Mutations in a minibinder for RaiA

The target is the bacterial ribosome-associated translation inhibitor RaiA.

Target sequence: MPVRIDAKGSKLSDSTKDHIEDSCTKLNNFFDKITDIEVILDTQEKHKHATTVEVVIRVPNQRLAGKGETVDGNLFKAIDEAIAKAETQLKKHHDKLLDHR

Starting binder sequence: NALVRELDRFIAGLKGYLALLKAGRLTPRQQVRVKYLMLDSNEVNPDAEWYEEAAEMKSQFKRAMEAGDYEKMEAVLERYIAFLESVRARAAQ

Folding the sequences together gives this model.
């Protein structure tokens, strides 16, 4: 399951990349139908300490997304927020699949 | 204090794995469990500045795992446990 990271407006440290990869791999342990995860980070020049994070989880026939943002430079918490929101959507999708039983 | 109890649980688990590592008995599967304990314990950390420090230690542990560097794994895990004990002490105030 590939994880793609696209950082706009800044470069990511190795520890940030590892955090994203490990957190996404943890999701794949619960949901075996994930085809890929894309993480998009955008640091806007007008608001130098604001980064938006979007996590897009793709499953067959569906795209599930979550967003997070920080205004104080705490990128790790913004990443965790985006992942948690995307995971909520993934759980709802997974529950719908189980309901066909 | 719920945070203190949660930190105590993480610290106890990591100390158990440290003992196995010192005995030369920490399996690759258990090394992965240590990495995820580091990830999970950092998610409950209330301090934004400490979040990055913990993430750096987890990254160092991951690299030591990949290199098969048991000496580095032990050093990083010891540092991480001490770090969690300092977070716990602050939370207990």
């Amino acid at each position: 399951m590939p994880v793609r990271i696209d950082a706009k407006g800044s470069k990511l440290s190795d520890s940030t990349k590892d955090h994203i990869e490990d957190s996404c791999t943890k999701l794949n342990n619960f949901f075996d139908k994930i085809t890929d995860i894309e993480v998009i980070l955008d640091t806007q020049e007008k608001h130098k300490h604001a980064t938006t994070v979007e996590v897009v989880i793709r499953v067959p026939n569906q795209r599930l997304a979550g967003k997070g943002e920080t205004v104080d430079g705490n990128l790790f918490k913004a990443i965790d927020e985006a992942i948690a929101k995307a995971e909520t959507q993934l759980k709802k999708h997974h529950d719908k699949l189980l309901d066909h039983r | 204090n719920a945070l203190v109890r949660e930190l105590d649980r993480f610290i106890a688990g990591l100390k158990g794995y440290l003992a196995l590592l010192k005995a030369g008995r920490l399996t690759p599967r258990q090394q992965v469990r240590v990495k995820y304990l580091m990830l999970d314990s950092n998610e409950v950390n209330p301090d934004a500045e400490w979040y990055e420090e913990a993430a750096e230690m987890k990254s160092q542990f991951k690299r030591a795992m990949e290199a098969g560097d048991y000496e580095k794994m032990e050093a990083v895990l010891e540092r991480y446990i001490a770090f969690l004990e300092s977070v716990r002490a602050r939370a207990a105030q």

All structures and binding effects described here are computed predictions, not experimental measurements.

1. What does E43D, in the binder's second helix, do to the starting design? The variant ranks worse. E43 only grazes the target's K26 and D80, and with aspartate the binder has no reliable placement. The mutation keeps the negative charge and shortens the side chain by one carbon, so reach may matter here, though such faint contacts do not settle the cause. The starting sequence remains the working design.

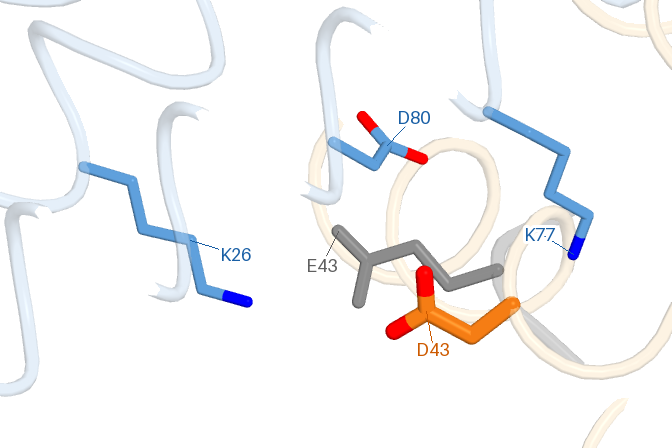
Close-up of E43D, with the old side chain in gray, the new one in orange and the target's K26, K77 and D80 in blue. The close-ups each come from a single predicted structure, whose polar contacts are dashed; a bond that most other predictions lack is treated as absent in the text.

2. How does D40F, also in the second helix, fare? The modelled interaction gets much weaker. D40 forms a salt bridge with the target's K26, which an uncharged phenylalanine ring cannot do. Losing that pairing is a likely reason why the variant has no well-defined position on RaiA.

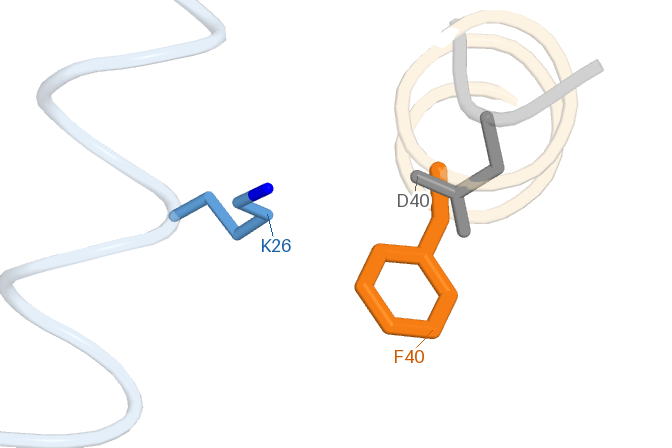
The binder's D40F mutation, shown with the target's K26.

3. What happens when L39K puts a charge at the neighbouring position? This design ranks far worse. L39 rests against the target's D22, and with lysine the arrangement of the complex becomes uncertain. A positive charge near an aspartate can look attractive, but the result suggests that this spot depends on leucine's nonpolar packing.

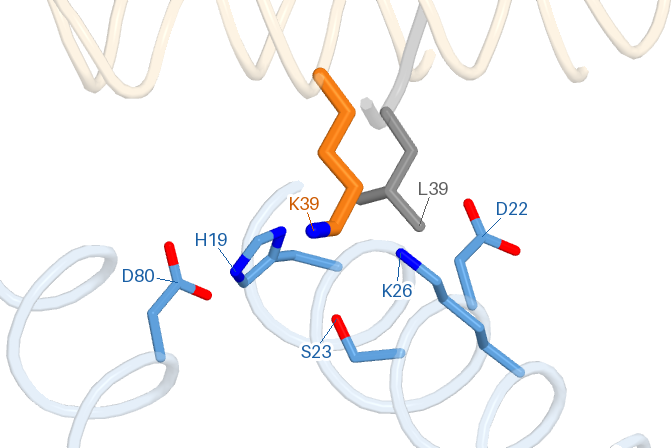
L39K in the binder, with the target's H19, D22, S23, K26 and D80.

4. What about N45L, in the loop between the binder's second and third helices? The variant is predicted to bind much more tightly. Asparagine and leucine both just brush the target's K77, so direct contact does not explain the gain. Elsewhere, the binder's L39 now packs against the target's H19, which may mean that the altered loop helps seat the second helix. N45L joins the working design.

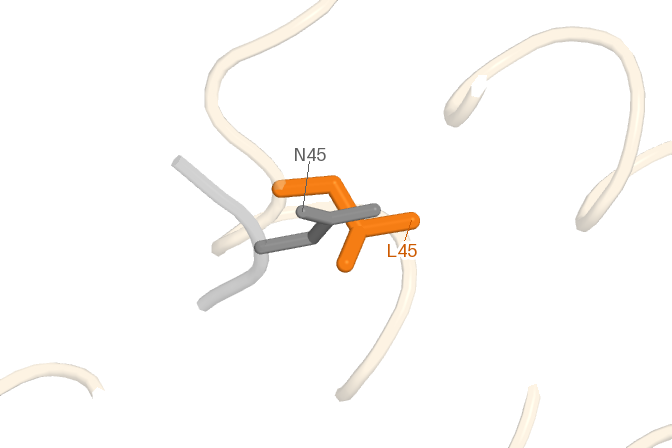
N45L in the binder, with no target residue near enough to be drawn.

5. How does a larger aromatic side chain, from Y36W in the second helix, compare? It ranks worse than the working design. Y36 lies against the target's K26, whereas tryptophan lies against the target's D22 and T25. The bigger ring still finds a surface, but its new contacts apparently do not make up for tyrosine's fit along the lysine.

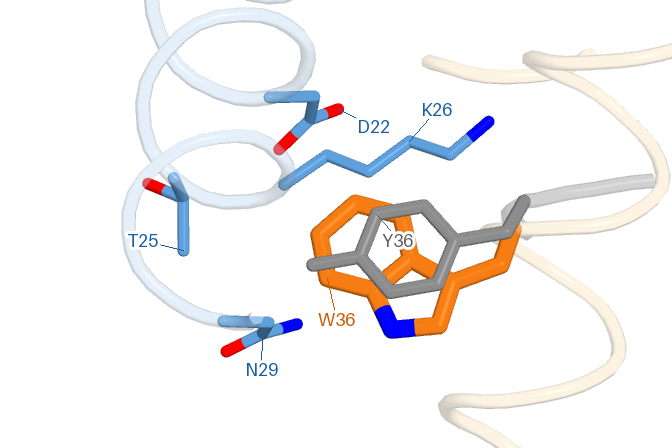
The binder's Y36W mutation beside the target's D22, T25, K26 and N29.

6. And what does tryptophan do one helical turn along, as D40W? Predicted binding is much weaker. The salt bridge from D40 to the target's K26 is no longer possible, and no dependable bound arrangement emerges. Phenylalanine and tryptophan both remove the charge and add bulk, so either effect could account for their shared result.

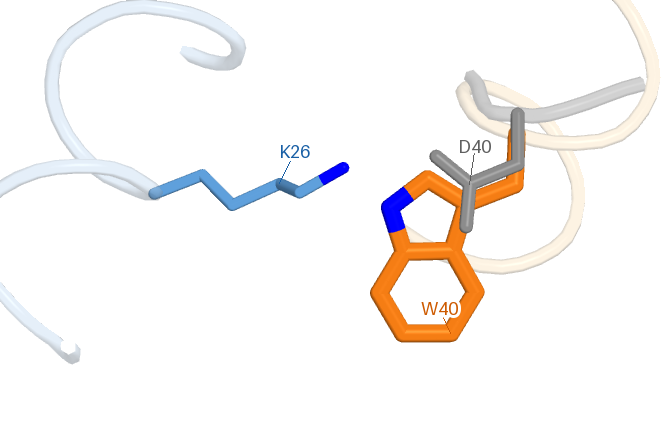
D40W in the binder, with the target's K26.

7. What follows from K35I, earlier in the second helix? The design falls far below the working design in rank. K35 both packs against the target's D22 and forms a salt bridge with it, while the isoleucine variant cannot be placed with confidence. Isoleucine offers hydrocarbon surface but lacks the long reach and positive tip that probably suit this acidic site.

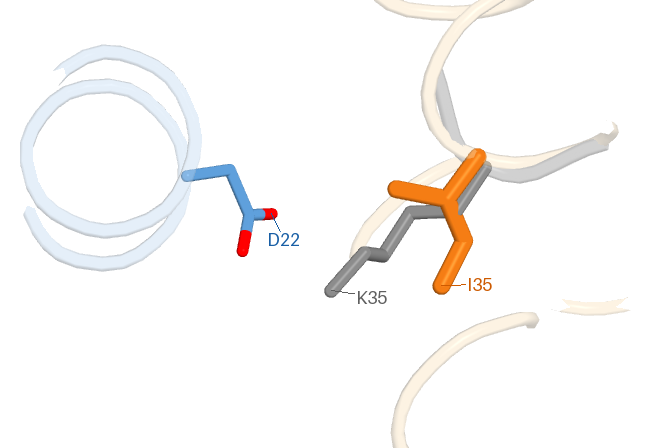
K35I with the target's D22, the variant overlaid on the earlier design's pose.

8. What is the effect of Y51S, which puts a small polar residue in the third helix? The modelled interaction gets stronger. Y51 packs against the target's F76 and K77, and serine keeps only the F76 contact. Meanwhile, the binder's E43 and L45 gain backbone hydrogen bonds to K77. Removing the ring plausibly makes room for that lysine to meet the end of the second helix and the loop. Y51S is carried forward with N45L.

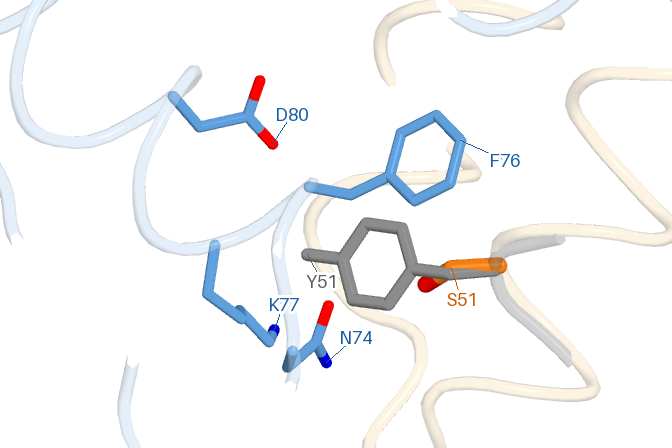
The binder's Y51S mutation, with the target's N74, F76, K77 and D80.

9. How does the charge reversal E52K, next door, turn out? It ranks far worse. E52 sits against the target's F76, but lysine finds no lasting contact and the binder shifts. The binder also loses E43's backbone hydrogen bond to the target's K77, K62's packing against the target's D22 and R63's salt bridge to the target's D18. A single mutation can thus disturb contacts well beyond its own position.

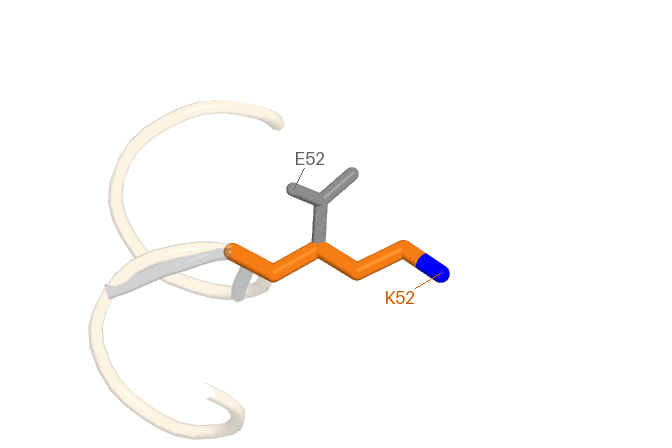
E52K, with the old binder overlaid on the new pose and no target residue near enough to be drawn.

10. What if Y36I replaces the ring at position 36 with a branched aliphatic side chain? This variant is predicted to bind far more weakly. In the working design, Y36 packs along the target's K26 and also hydrogen-bonds to the target's N29. Isoleucine has neither the flat ring nor the hydroxyl, which may be why the binder's position becomes unclear.

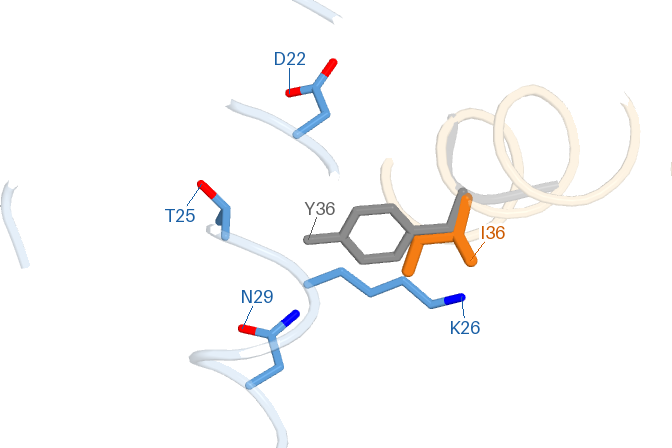
Y36I overlaid on the earlier design's pose, with the target's D22, T25, K26 and N29.

11. Where does E56R, in the third helix, leave the design? It ranks much worse. E56 touches the target's S15 and forms a hydrogen bond with it, while the arginine variant yields no trustworthy complex. Glutamate can accept a hydrogen bond from serine, whereas arginine is a longer, positively charged donor and seems a poor match here.

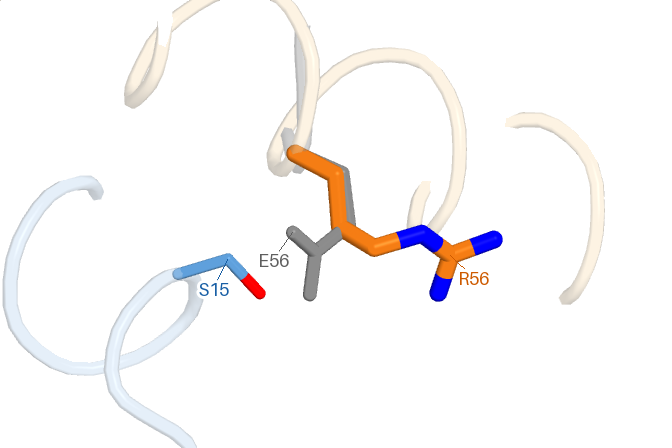
E56R with the target's S15, the variant superimposed on the earlier design's pose.

12. What comes of Y36F, which removes only the tyrosine's hydroxyl? The modelled interaction becomes far weaker. Phenylalanine could in principle still lie along the target's K26, but it cannot make tyrosine's hydrogen bond to the target's N29, and the binder is no longer reliably positioned. This close comparison points to the hydroxyl as an important part of Y36.

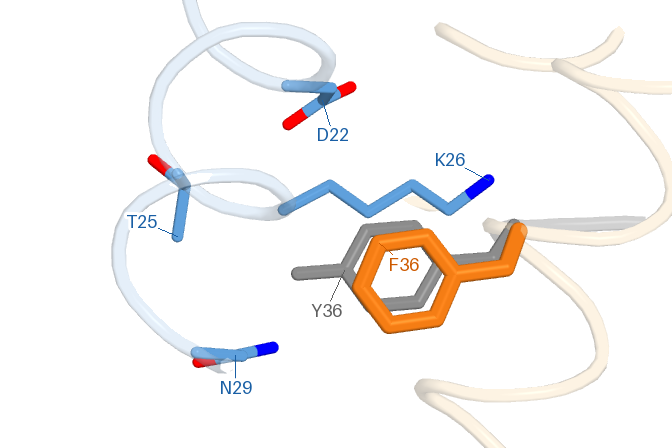
Y36F superimposed on the earlier design's pose, with the target's D22, T25, K26 and N29.

13. How does a neutral amide serve at position 56, as E56N? The design is expected to bind much more weakly. E56's packing and hydrogen bond with the target's S15 give way to an uncertain complex. Asparagine can form hydrogen bonds, but it is shorter and uncharged. Together with the arginine result, this suggests that polarity alone is not enough and that glutamate's charge, length or both matter.

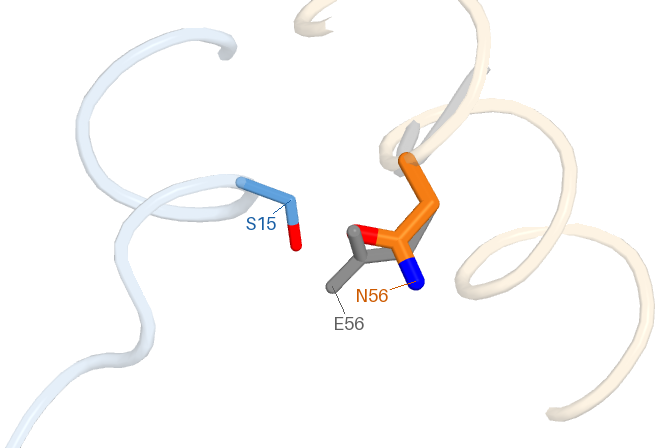
E56N laid over the earlier design's pose, with the target's S15.

14. What does the charge reversal E43K do at the end of the second helix? It ranks better. E43 sits near the target's D80, negative against negative. Lysine removes that pairing and keeps the backbone hydrogen bond to the target's K77, although its own positive charge comes near the target's K26. The new repulsion may be the milder one, and a cost for negative charge here would also fit the E43D result. The working design now carries E43K, N45L and Y51S.

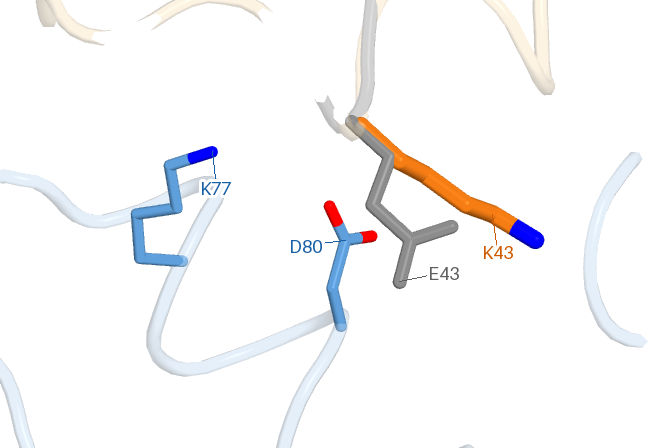
The binder's E43K mutation, with the target's K77 and D80.

15. What happens with L39V, a smaller nonpolar residue in the second helix? Predicted binding gets far weaker. L39 now nestles against the target's H19, D22 and S23, whereas the valine variant has no settled placement. Valine is shorter and less favourable in a helix, so it may fail to span this patch. With lysine also ranking poorly, leucine's shape and nonpolar character both appear to count.

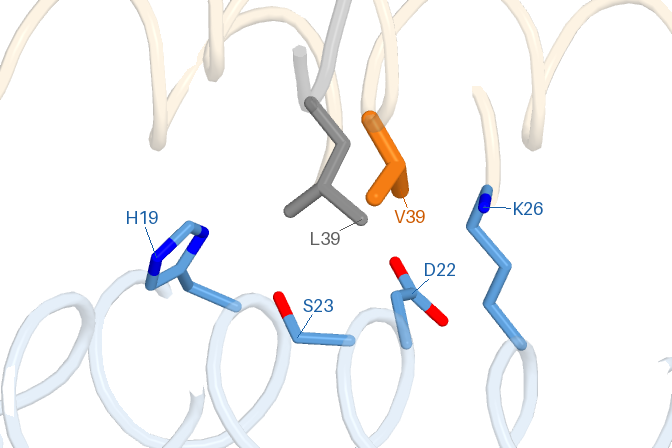
L39V in the binder, with the target's H19, D22, S23 and K26.

16. How does Y36T, which offers a hydroxyl on a short side chain, compare? The variant ranks far worse. Y36's packing against the target's K26 and hydrogen bond to the target's N29 are replaced by a poorly defined complex. Threonine's hydroxyl sits close to the backbone and probably cannot reach as far. Tryptophan, isoleucine, phenylalanine and threonine all rank below tyrosine, suggesting that the site needs ring and hydroxyl together.

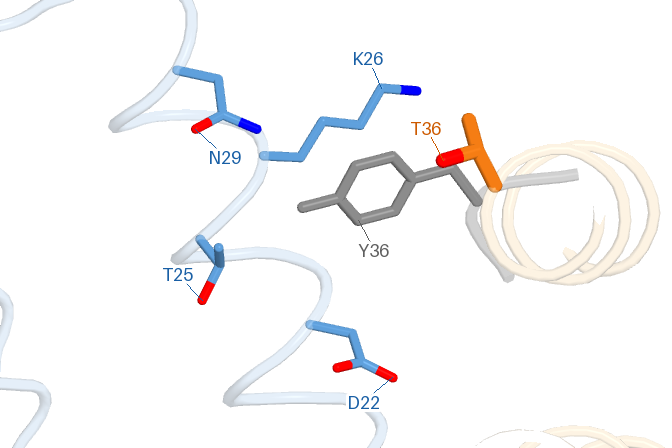
The binder's Y36T mutation, with the target's D22, T25, K26 and N29.

17. What is the result of P46I, in the binder's loop? The ranking is essentially unchanged. Proline only skims the target's N74, and isoleucine makes similarly faint contact with the target's N74 and K77. Neither seems to contribute much to the interface, and the working design keeps P46.

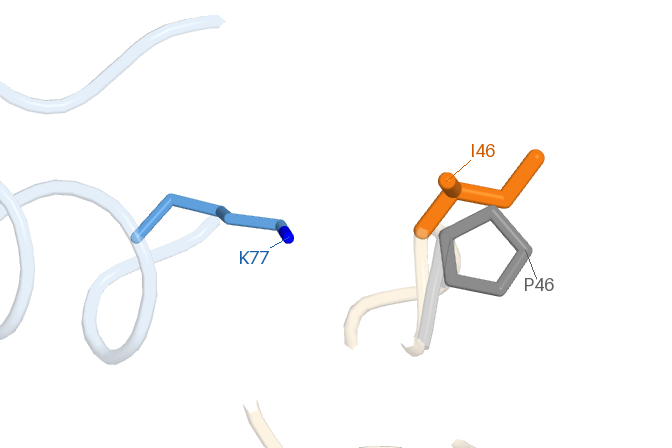
P46I in the binder, with the target's K77.

The best design overall is design 14, which combines E43K, N45L and Y51S. It ranks far better than the starting binder, and its interface is predicted with confidence.

Final binder sequence: NALVRELDRFIAGLKGYLALLKAGRLTPRQQVRVKYLMLDSNKVLPDAEWSEEAAEMKSQFKRAMEAGDYEKMEAVLERYIAFLESVRARAAQ

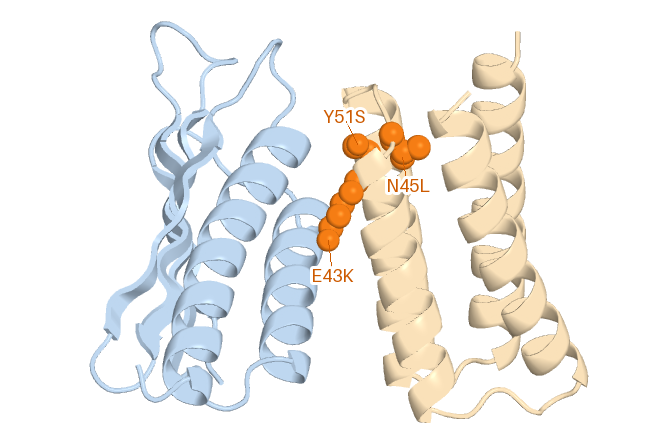
The whole final complex, with the target in pale blue, the binder in pale orange and the side chains that differ from the start as orange spheres.

What does RaiA want from a binder? Along the binder's second helix, the predictions favor matched charges and closely fitted side chains. These are a positive K35 for the target's D22, a negative D40 for its K26, a leucine at 39 against its H19, D22 and S23, and a tyrosine at 36 that lies along its K26 and hydrogen-bonds to its N29. The binder's N42 adds packing against the target's H19.

On the third helix, the binder's K58, K62 and R63 form salt bridges with the target's acidic patch of D18, E21 and D22. The binder's S59 meets the target's S15 and D18, while the binder's A48 and A55 rest on the target's N74 and F76, respectively. None of these positions is varied, so their roles rest on the modelled structure alone. Among the positions that are varied, the predictions favor a small serine at 51 and glutamate at 52 beside the target's F76, and lysine at 43 and leucine at 45, both with backbone hydrogen bonds to the target's K77. They also favor glutamate at 56, although its contact with the target's S15 is not among those of the final complex.

The changes to avoid, by these predictions, are aromatic rings at 40, isoleucine at 35, a charged or shorter residue at 39, aspartate at 43, lysine at 52, arginine or asparagine at 56, and giving up either the ring or the hydroxyl of Y36.